The target is NIF system FeS cluster assembly NifU C-terminal domain-containing protein.

Target sequence: MASKEQIEVVLEKVRAGLRSEGGDIEFVDIKDNVMYVKLKGACGTCQMSTLTMKNWVEATIKREIPEITAVQAV

Starting nanobody, numbered sequentially along the chain: QVQLVESGGGPVEAGGSLRLSCAASGRTDSIAYSAWFRQAPGKEREFLSVLRWSDGSTSIADSVKGRFTMSRDPAKITVYLQMNGLKPEDTAVYYCAATDVDLADSPSNEHFYHDWGQGTQVTVSS

Predicted structure:
């Protein structure tokens, strides 16, 4: 299982992408190899499809932490 | 994950033309988008063009529209950037990028591309 420090390093890479669209992300938990996050941001980034954002966040995290099988927004 | 290798850069005189190539290898069946970016010395990386692999459609940045075109060879899993009417201002390192994510609403954002080539230098002399 990735350490808390490793998770934060990966989340900063995700934040770089999200902040370029006015969004942000907060780590919530990992349970059964699923990462739970809160997606944050200005309404401007609400125009990006929820599916596109979730799929990109998930793909980015899984590349860096292969044991994560899915990412869920809470 | 794909490996991307750019080629075709080099010196060229103003008004000249170059065609850049970007060959992909590895898990190439998952590529959704391929894109070209460039970075001039001391400047931020700039989006130039994107190709959607599902239908081959392309979009070109306004700054190079009419001079640059993007194309592909699906048999070789290769994308190209045809650059005409080159100016000294086009001097930069040119990068190929790819992602397996559908970027329908943000295809010009460099932060959304996961795989990048090493870059190829284009130097336009006056």
């Amino acid at each position: 299982m990735a350490s808390k420090e490793q998770i934060e390093v990966v989340l900063e890479k995700v934040r770089a992408g999200l902040r370029s669209e006015g969004g942000d992300i907060e780590f919530v938990d990992i349970k059964d190899n699923v990462m739970y996050v809160k997606l944050k941001g200005a309404c401007g980034t609400c125009q990006m499809s929820t599916l596109t954002m979730k799929n990109w966040v998930e793909a980015t995290i899984k590349r860096e932490i292969p044991e994560i099988t899915a990412v869920q927004a809470v | 994950q794909v490996q991307l290798v750019e080629s075709g850069g080099g010196p060229v005189e103003a008004g000249g033309s170059l065609r850049l190539s970007c060959a992909a290898s590895g898990r190439t069946d998952s590529i959704a988008y391929s894109a070209w970016f460039r970075q001039a010395p001391g400047k931020e990386r700039e989006f130039l063009s994107v190709l959607r692999w599902s239908d081959g459609s392309t979009s070109i940045a306004d700054s190079v529209k009419g001079r640059f075109t993007m194309s592909r060879d699906p048999a070789k899993i290769t994308v190209y950037l045809q650059m005409n009417g080159l100016k000294p201002e086009d001097t930069a390192v040119y990068y190929c990028a790819a992602t397996d994510v559908d970027l329908a609403d943000s295809p010009s954002n460099e932060h959304f591309y996961h795989d990048w080539g090493q870059g190829t230098q284009v130097t336009v002399s006056s």

All structures and outcomes here were computed by a model, and none was tested experimentally.

## Position 103

The first variant changed Leu103 to Pro in the binder's CDR3 loop, and the predicted effect was negative. Leucine had only grazed the target's Thr52. With proline, the model could not place the binder reliably, so there were no new contacts to compare. Proline restricts the backbone and may have disturbed the loop's shape.

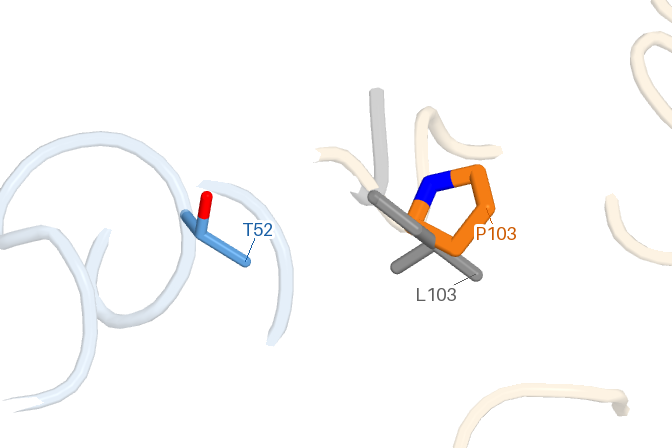
Leu103 to Pro beside Thr52, with the old side chain in gray, the new one in orange and the target in blue. Dashes in these pictures mark polar contacts in a single prediction; only those that persist from model to model count as bonds in the text.

## Positions 99 and 107

Changing Thr99 to Ile and Pro107 to Ala, both in CDR3, was predicted to be advantageous. Neither original residue had steady contact with the target. Ile99 now brushed the target's Trp56, while Ala107 remained out of contact.

Elsewhere, the binder's His114 gained packing against the target's Ala59 and Thr60, and its Asp105 lost contact with Met48 and the backbone of Ser49. The loop may have settled differently, though neither change could be credited alone. This variant became the working design.

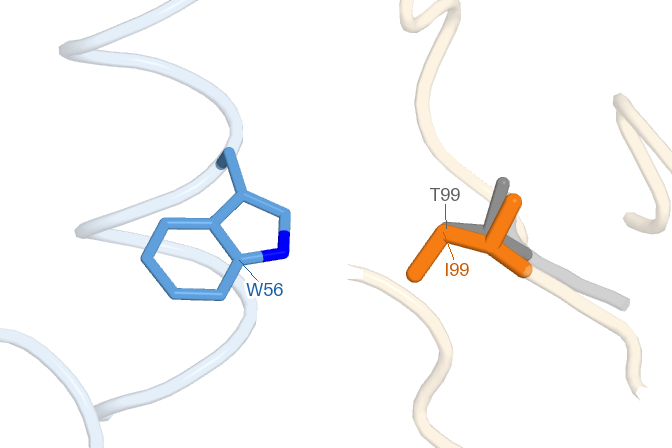
Thr99 to Ile, with the target's Trp56.

## Position 111

With His111 changed to Leu in CDR3, the nanobody was more likely to bind, by the model. Histidine had lightly touched the target's Ala16, Gly17, Ser20 and Trp56, whereas leucine packed against Gly17. Glycine leaves a helix surface exposed, and a nonpolar side chain may have covered it more comfortably. Leu111 was carried forward.

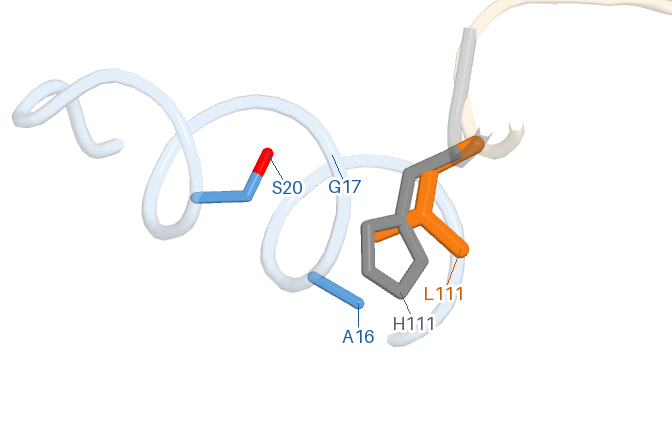
His111 to Leu, with the target's Ala16, Gly17 and Ser20.

## Positions 101 and 111

Val101 to Tyr and Leu111 to Phe, both in CDR3, were together predicted to be highly damaging. Valine had rested on the target's Asn55 and Trp56; tyrosine kept Asn55 but traded Trp56 for Ala59. Phe111 lay on the target's Ala16 instead of Gly17, and the binder's His114 stopped packing on Thr60. One or both rings may have been too bulky, and the pair was dropped.

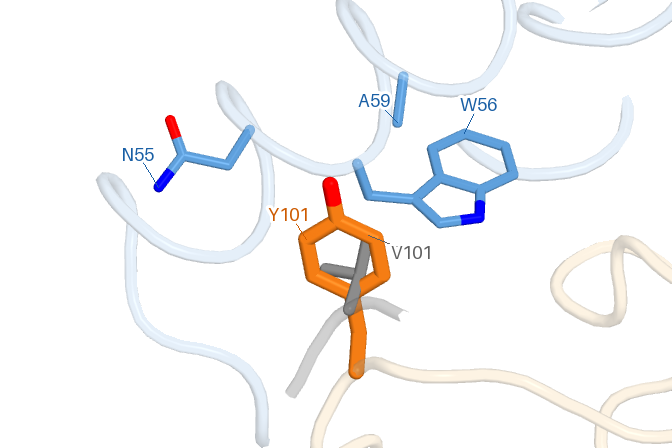
Val101 to Tyr, with the target's Asn55, Trp56 and Ala59.

## Position 112

For Phe112 to Tyr in CDR3, the predicted effect was strongly negative. Phenylalanine had packed on the target's Gly17, Glu21 and Trp56, with a backbone hydrogen bond to Trp56. Tyrosine kept all of this and added hydrogen bonds to Glu21 and the Gly17 backbone. Both it and the binder's Ser106 also reached the target's Met48.

The contacts alone did not explain the result. Possibly, fitting a hydroxyl here and stripping away its water cost more than the new bonds returned. Phe112 stayed.

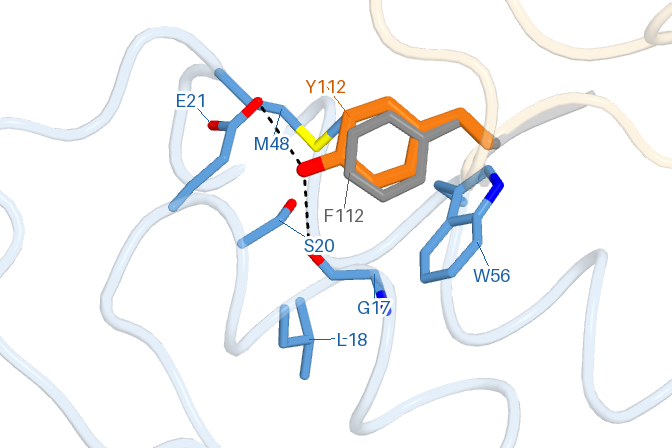
Phe112 to Tyr, with target residues including Gly17, Glu21, Met48 and Trp56.

## Positions 111 and 114

Changing Leu111 to Ile and His114 to Glu in CDR3 made binding much less likely, by the model. Ile111 kept the contact with the target's Gly17 and added Ala16. His114 had hydrogen-bonded to the target's Trp56 and Thr60, packed on Ala59, Thr60 and Arg63, and bonded to Arg63 through its backbone. Glutamate still leaned on Arg63 and formed salt bridges with it and Lys13, but lost the rest and sat near the like-charged Glu64.

The target's Arg63 also switched partners, gaining the binder's Asp100 while losing its bonds to Gln1 and Asp115. The new charge pairs apparently could not replace the histidine's network, although Ile111 may have contributed. Neither change was kept.

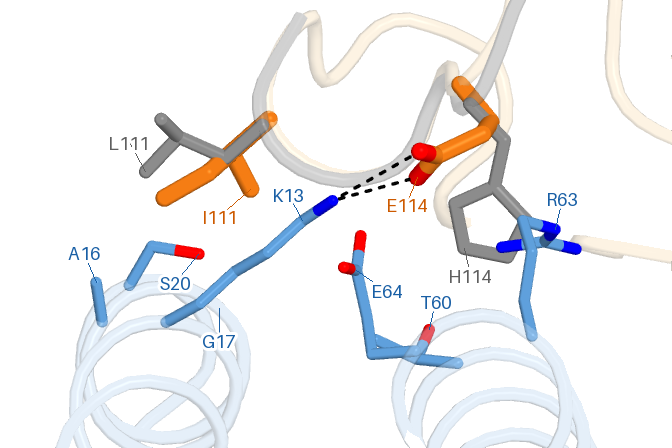
His114 to Glu and Leu111 to Ile, with target residues including Lys13, Gly17, Thr60, Arg63 and Glu64.

## Positions 33 and 112

Tyr33 to Leu in CDR1, combined with Phe112 to Leu in CDR3, was predicted to be advantageous. Position 33 had no steady target contact before or after. Leu112 preserved the packing on the target's Gly17, Glu21 and Trp56, along with the backbone hydrogen bond. The binder's Leu103 now packed on Trp56 too, while Leu111 eased off Gly17.

A smaller nonpolar residue at 112 may have let the loop close around the tryptophan, but an indirect effect of Leu33 was also possible. Both changes entered the working design.

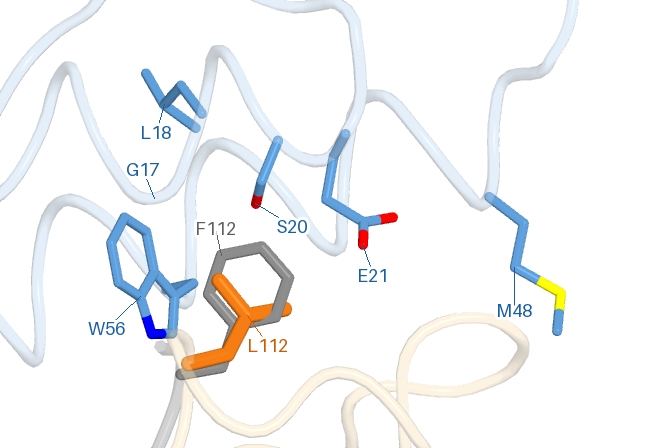
Phe112 to Leu, with target residues including Gly17, Glu21 and Trp56.

## Position 101

Val101 to Ile in CDR3 was predicted to be tolerated, with essentially no difference. Both side chains packed on the target's Asn55 and Trp56, and the binder's Leu112 picked up Met48. There seemed to be room for an extra carbon but no reward for it, so valine remained.

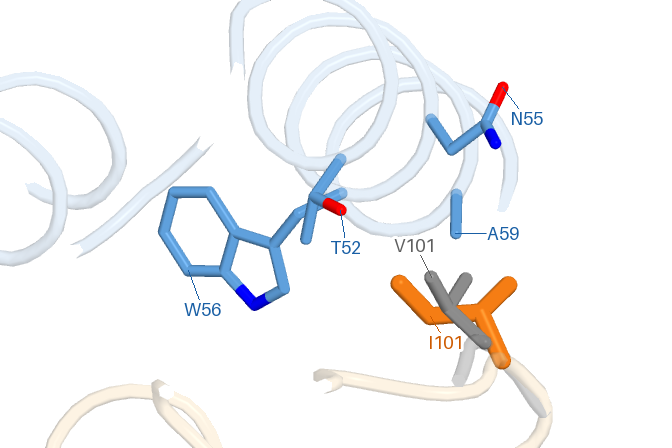
Val101 to Ile, with the target's Thr52, Asn55, Trp56 and Ala59.

## Positions 99 and 103

The next variant changed Ile99 to Pro and Leu103 to Phe in CDR3, and was less likely to bind, by the model. Phe103 packed on the target's Trp56 as leucine had, but Pro99 lost isoleucine's light touch there. The binder's His114 also lost Ala59 and its backbone bond to Arg63, suggesting a shift at the loop's base. The pair was set aside.

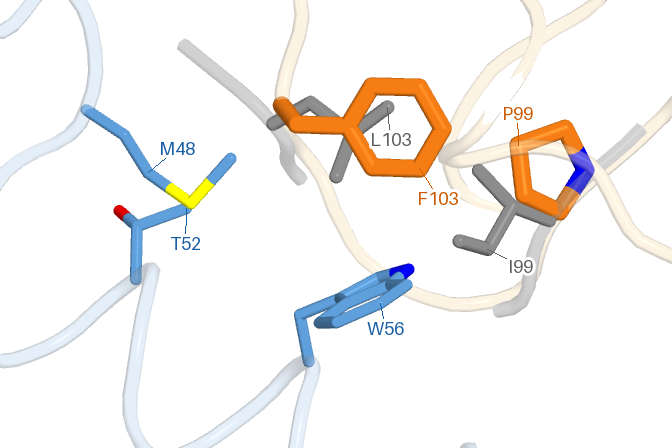
Leu103 to Phe and Ile99 to Pro, with the target's Met48, Thr52 and Trp56.

## Positions 103 and 115

Leu103 to Val with Asp115 to Glu, both in CDR3, had a negative predicted effect. The shorter valine left the target's Trp56 for Met48 and Thr52. Glu115 retained the salt bridge to the target's Arg63 and also packed against it, while the binder's Ile99 and Ser106 gained packing on Trp56 and Met48, respectively. Losing leucine's reach may have outweighed these gains, though the longer acid could also have been responsible. The working design stood.

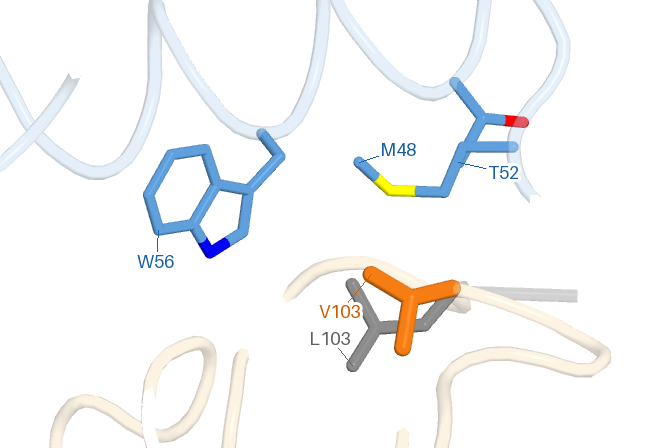
Leu103 to Val, with the target's Met48, Thr52 and Trp56.

## Positions 109 and 114

Changing Asn109 to Tyr and His114 to Gln in CDR3 was predicted to be severely damaging. Asn109 had hydrogen-bonded to the target's Ser20 and Glu21, and His114 had held Ala59, Thr60 and Arg63. The variant yielded no trustworthy binding arrangement. Polar anchors on both sides of the site had been altered at once, so their roles could not be separated, and both originals stayed.

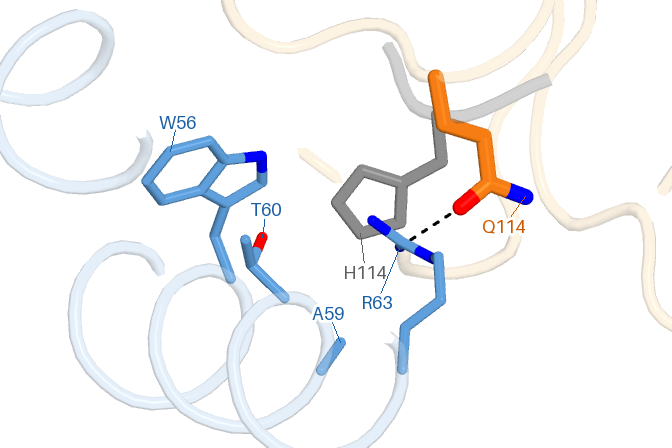
His114 to Gln, with the target's Trp56, Ala59, Thr60 and Arg63.

## Positions 100 and 111

With Asp100 changed to Phe and Leu111 to Gln in CDR3, binding was far less likely, by the model. Asp100 had skimmed the target's Ala59, whereas phenylalanine packed on Arg63. Gln111, like leucine, touched only lightly around the target's Ala16, Ser20 and Trp56, now also grazing Gly17. The binder's His114 lost Ala59. These modest shifts hardly explained so large a drop, and the variant was discarded.

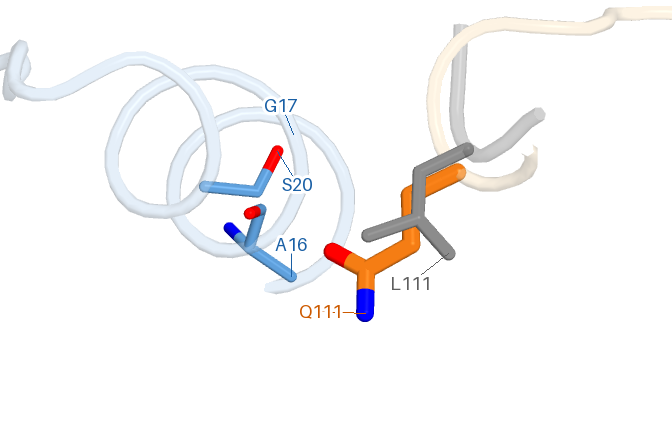
Leu111 to Gln, with the target's Ala16, Gly17 and Ser20.

## Positions 102 and 115

For Asp102 to Ser and Asp115 to Trp in CDR3, the predicted effect was strongly negative. Position 102 grazed the target's Thr52 either way. Trp115 could not form aspartate's salt bridge and scarcely met the target's Arg63. The binder's Asp100 took over that bridge, and His114 gained a hydrogen bond to Arg63 but lost Ala59 and Thr60. The acid at 115 may have helped organize this corner, though Ser102 was not cleared. Neither change was retained.

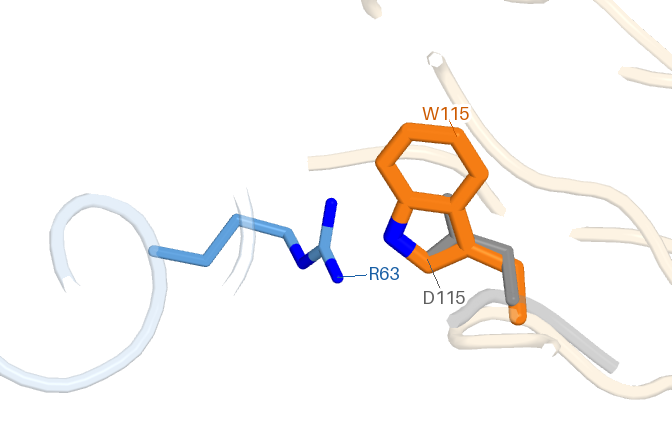
Asp115 to Trp, with the target's Arg63.

## Positions 102 and 103

Asp102 to Thr and Leu103 to Phe in CDR3 were predicted to be very damaging together. Thr102 brushed the target's Thr52, as aspartate had. Phe103 kept Trp56 and extended to Met48 and Thr52, while the binder's Val101 lost the target's Asn55. The ring may have displaced its neighbor, or Asp102 may have supported the loop's shape. The working design was unchanged.

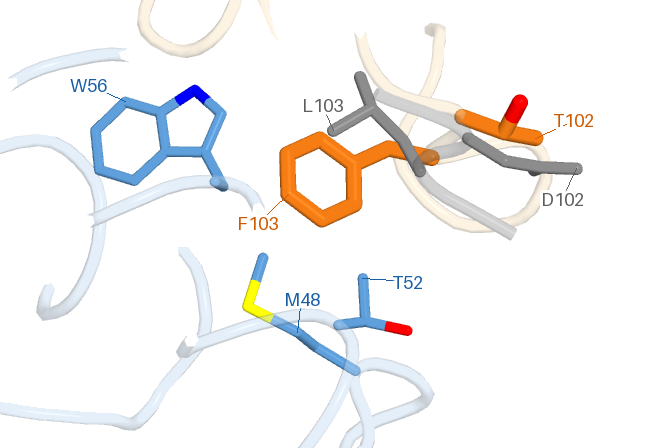
Leu103 to Phe and Asp102 to Thr, with the target's Met48, Thr52 and Trp56.

## Positions 100 and 107

Changing Asp100 to Phe and Ala107 back to Pro in CDR3 made binding much less likely, by the model. Position 100 lost its faint contact with the target's Ala59, and 107 stayed out of contact. The binder's Ser106 gained a hydrogen bond to the target's Gln47 backbone and Leu112 reached Met48, but Leu103 left Trp56. The harm was probably indirect, through loop shape, and both changes were dropped.

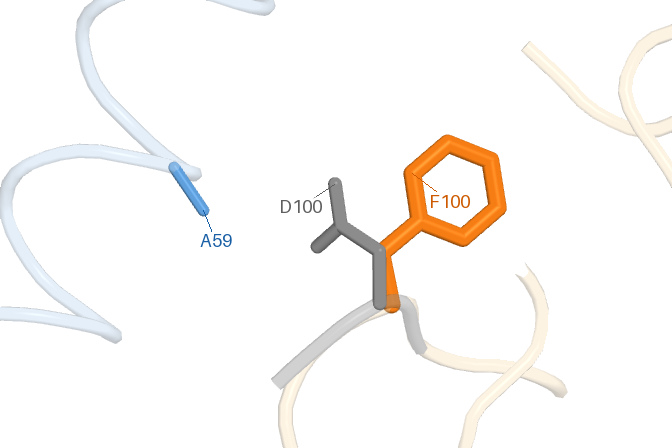
Asp100 to Phe, with the target's Ala59.

## Positions 106 and 112

Ser106 to Tyr and Leu112 to Tyr in CDR3 had a negative predicted effect. Tyr106 exchanged serine's hydrogen bond to the target's Glu21 for packing on Glu21, Ser49, Thr52 and Met53. Tyr112 kept leucine's contacts and added Met53 and a hydrogen bond to the Gly17 backbone, while the binder's Leu111 regained Gly17. The lost serine bond or the hydroxyl at 112 may have offset the wider contact. Neither change was adopted.

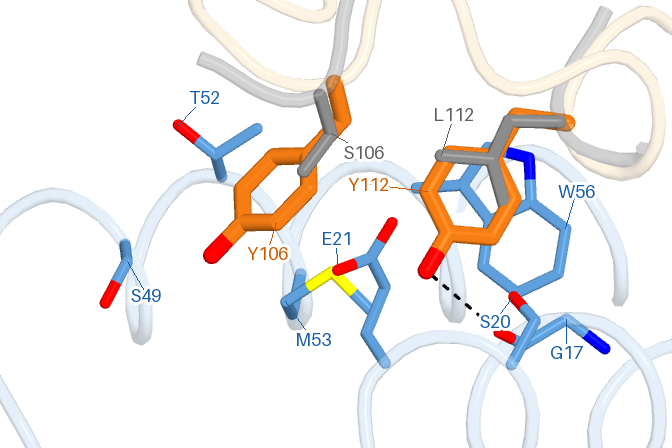
Leu112 to Tyr and Ser106 to Tyr, with target residues including Gly17, Glu21, Met53 and Trp56.

## The design and its target

The best design overall carried Tyr33 to Leu, Thr99 to Ile, Pro107 to Ala, His111 to Leu and Phe112 to Leu. It was much more likely to bind than the start, by the model, although its interface was predicted with only moderate confidence.

Final sequence: QVQLVESGGGPVEAGGSLRLSCAASGRTDSIALSAWFRQAPGKEREFLSVLRWSDGSTSIADSVKGRFTMSRDPAKITVYLQMNGLKPEDTAVYYCAAIDVDLADSASNELLYHDWGQGTQVTVSS

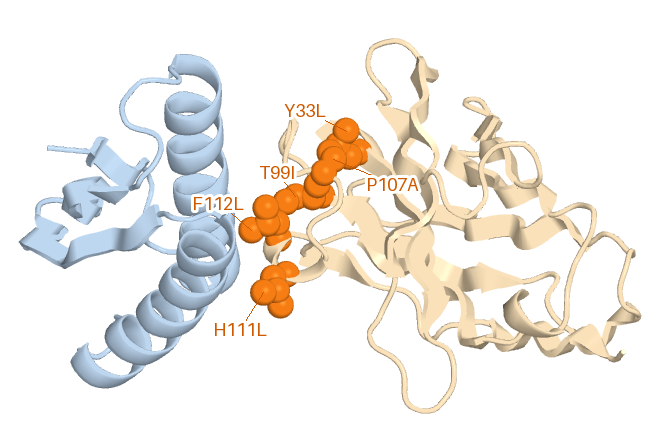
The final complex, with the target in pale blue, the binder in pale orange and side chains that differ from the start as orange spheres.

The predictions favored a CDR3 that covered the target's helical face with medium-sized nonpolar side chains. That meant Val or Ile at binder position 101 against Asn55 and Trp56, Leu103 against Trp56, and Leu112 across Gly17, Glu21 and Trp56. Leucine was also preferred to histidine at 111, at the edge of the contact.

Around this core, the favored designs kept their polar anchors. The binder's Ser106 bonded to the target's Glu21, and Asn109 to Ser20 and Glu21. His114 held the target's Ala59, Thr60 and Arg63, while Asp115 paired with Arg63 and the framework's Gln1 rested against it.

The clearest changes to avoid, by the model, were proline at 103 and tyrosine at 112, each damaging on its own. New aromatic rings elsewhere in CDR3, and replacements of Asp100, Asp102 or the polar anchors, also fared poorly, though only in paired changes. Added contacts often came with worse predictions, which suggested that a snug fit around the target's Trp56 and Arg63 mattered more than a larger footprint.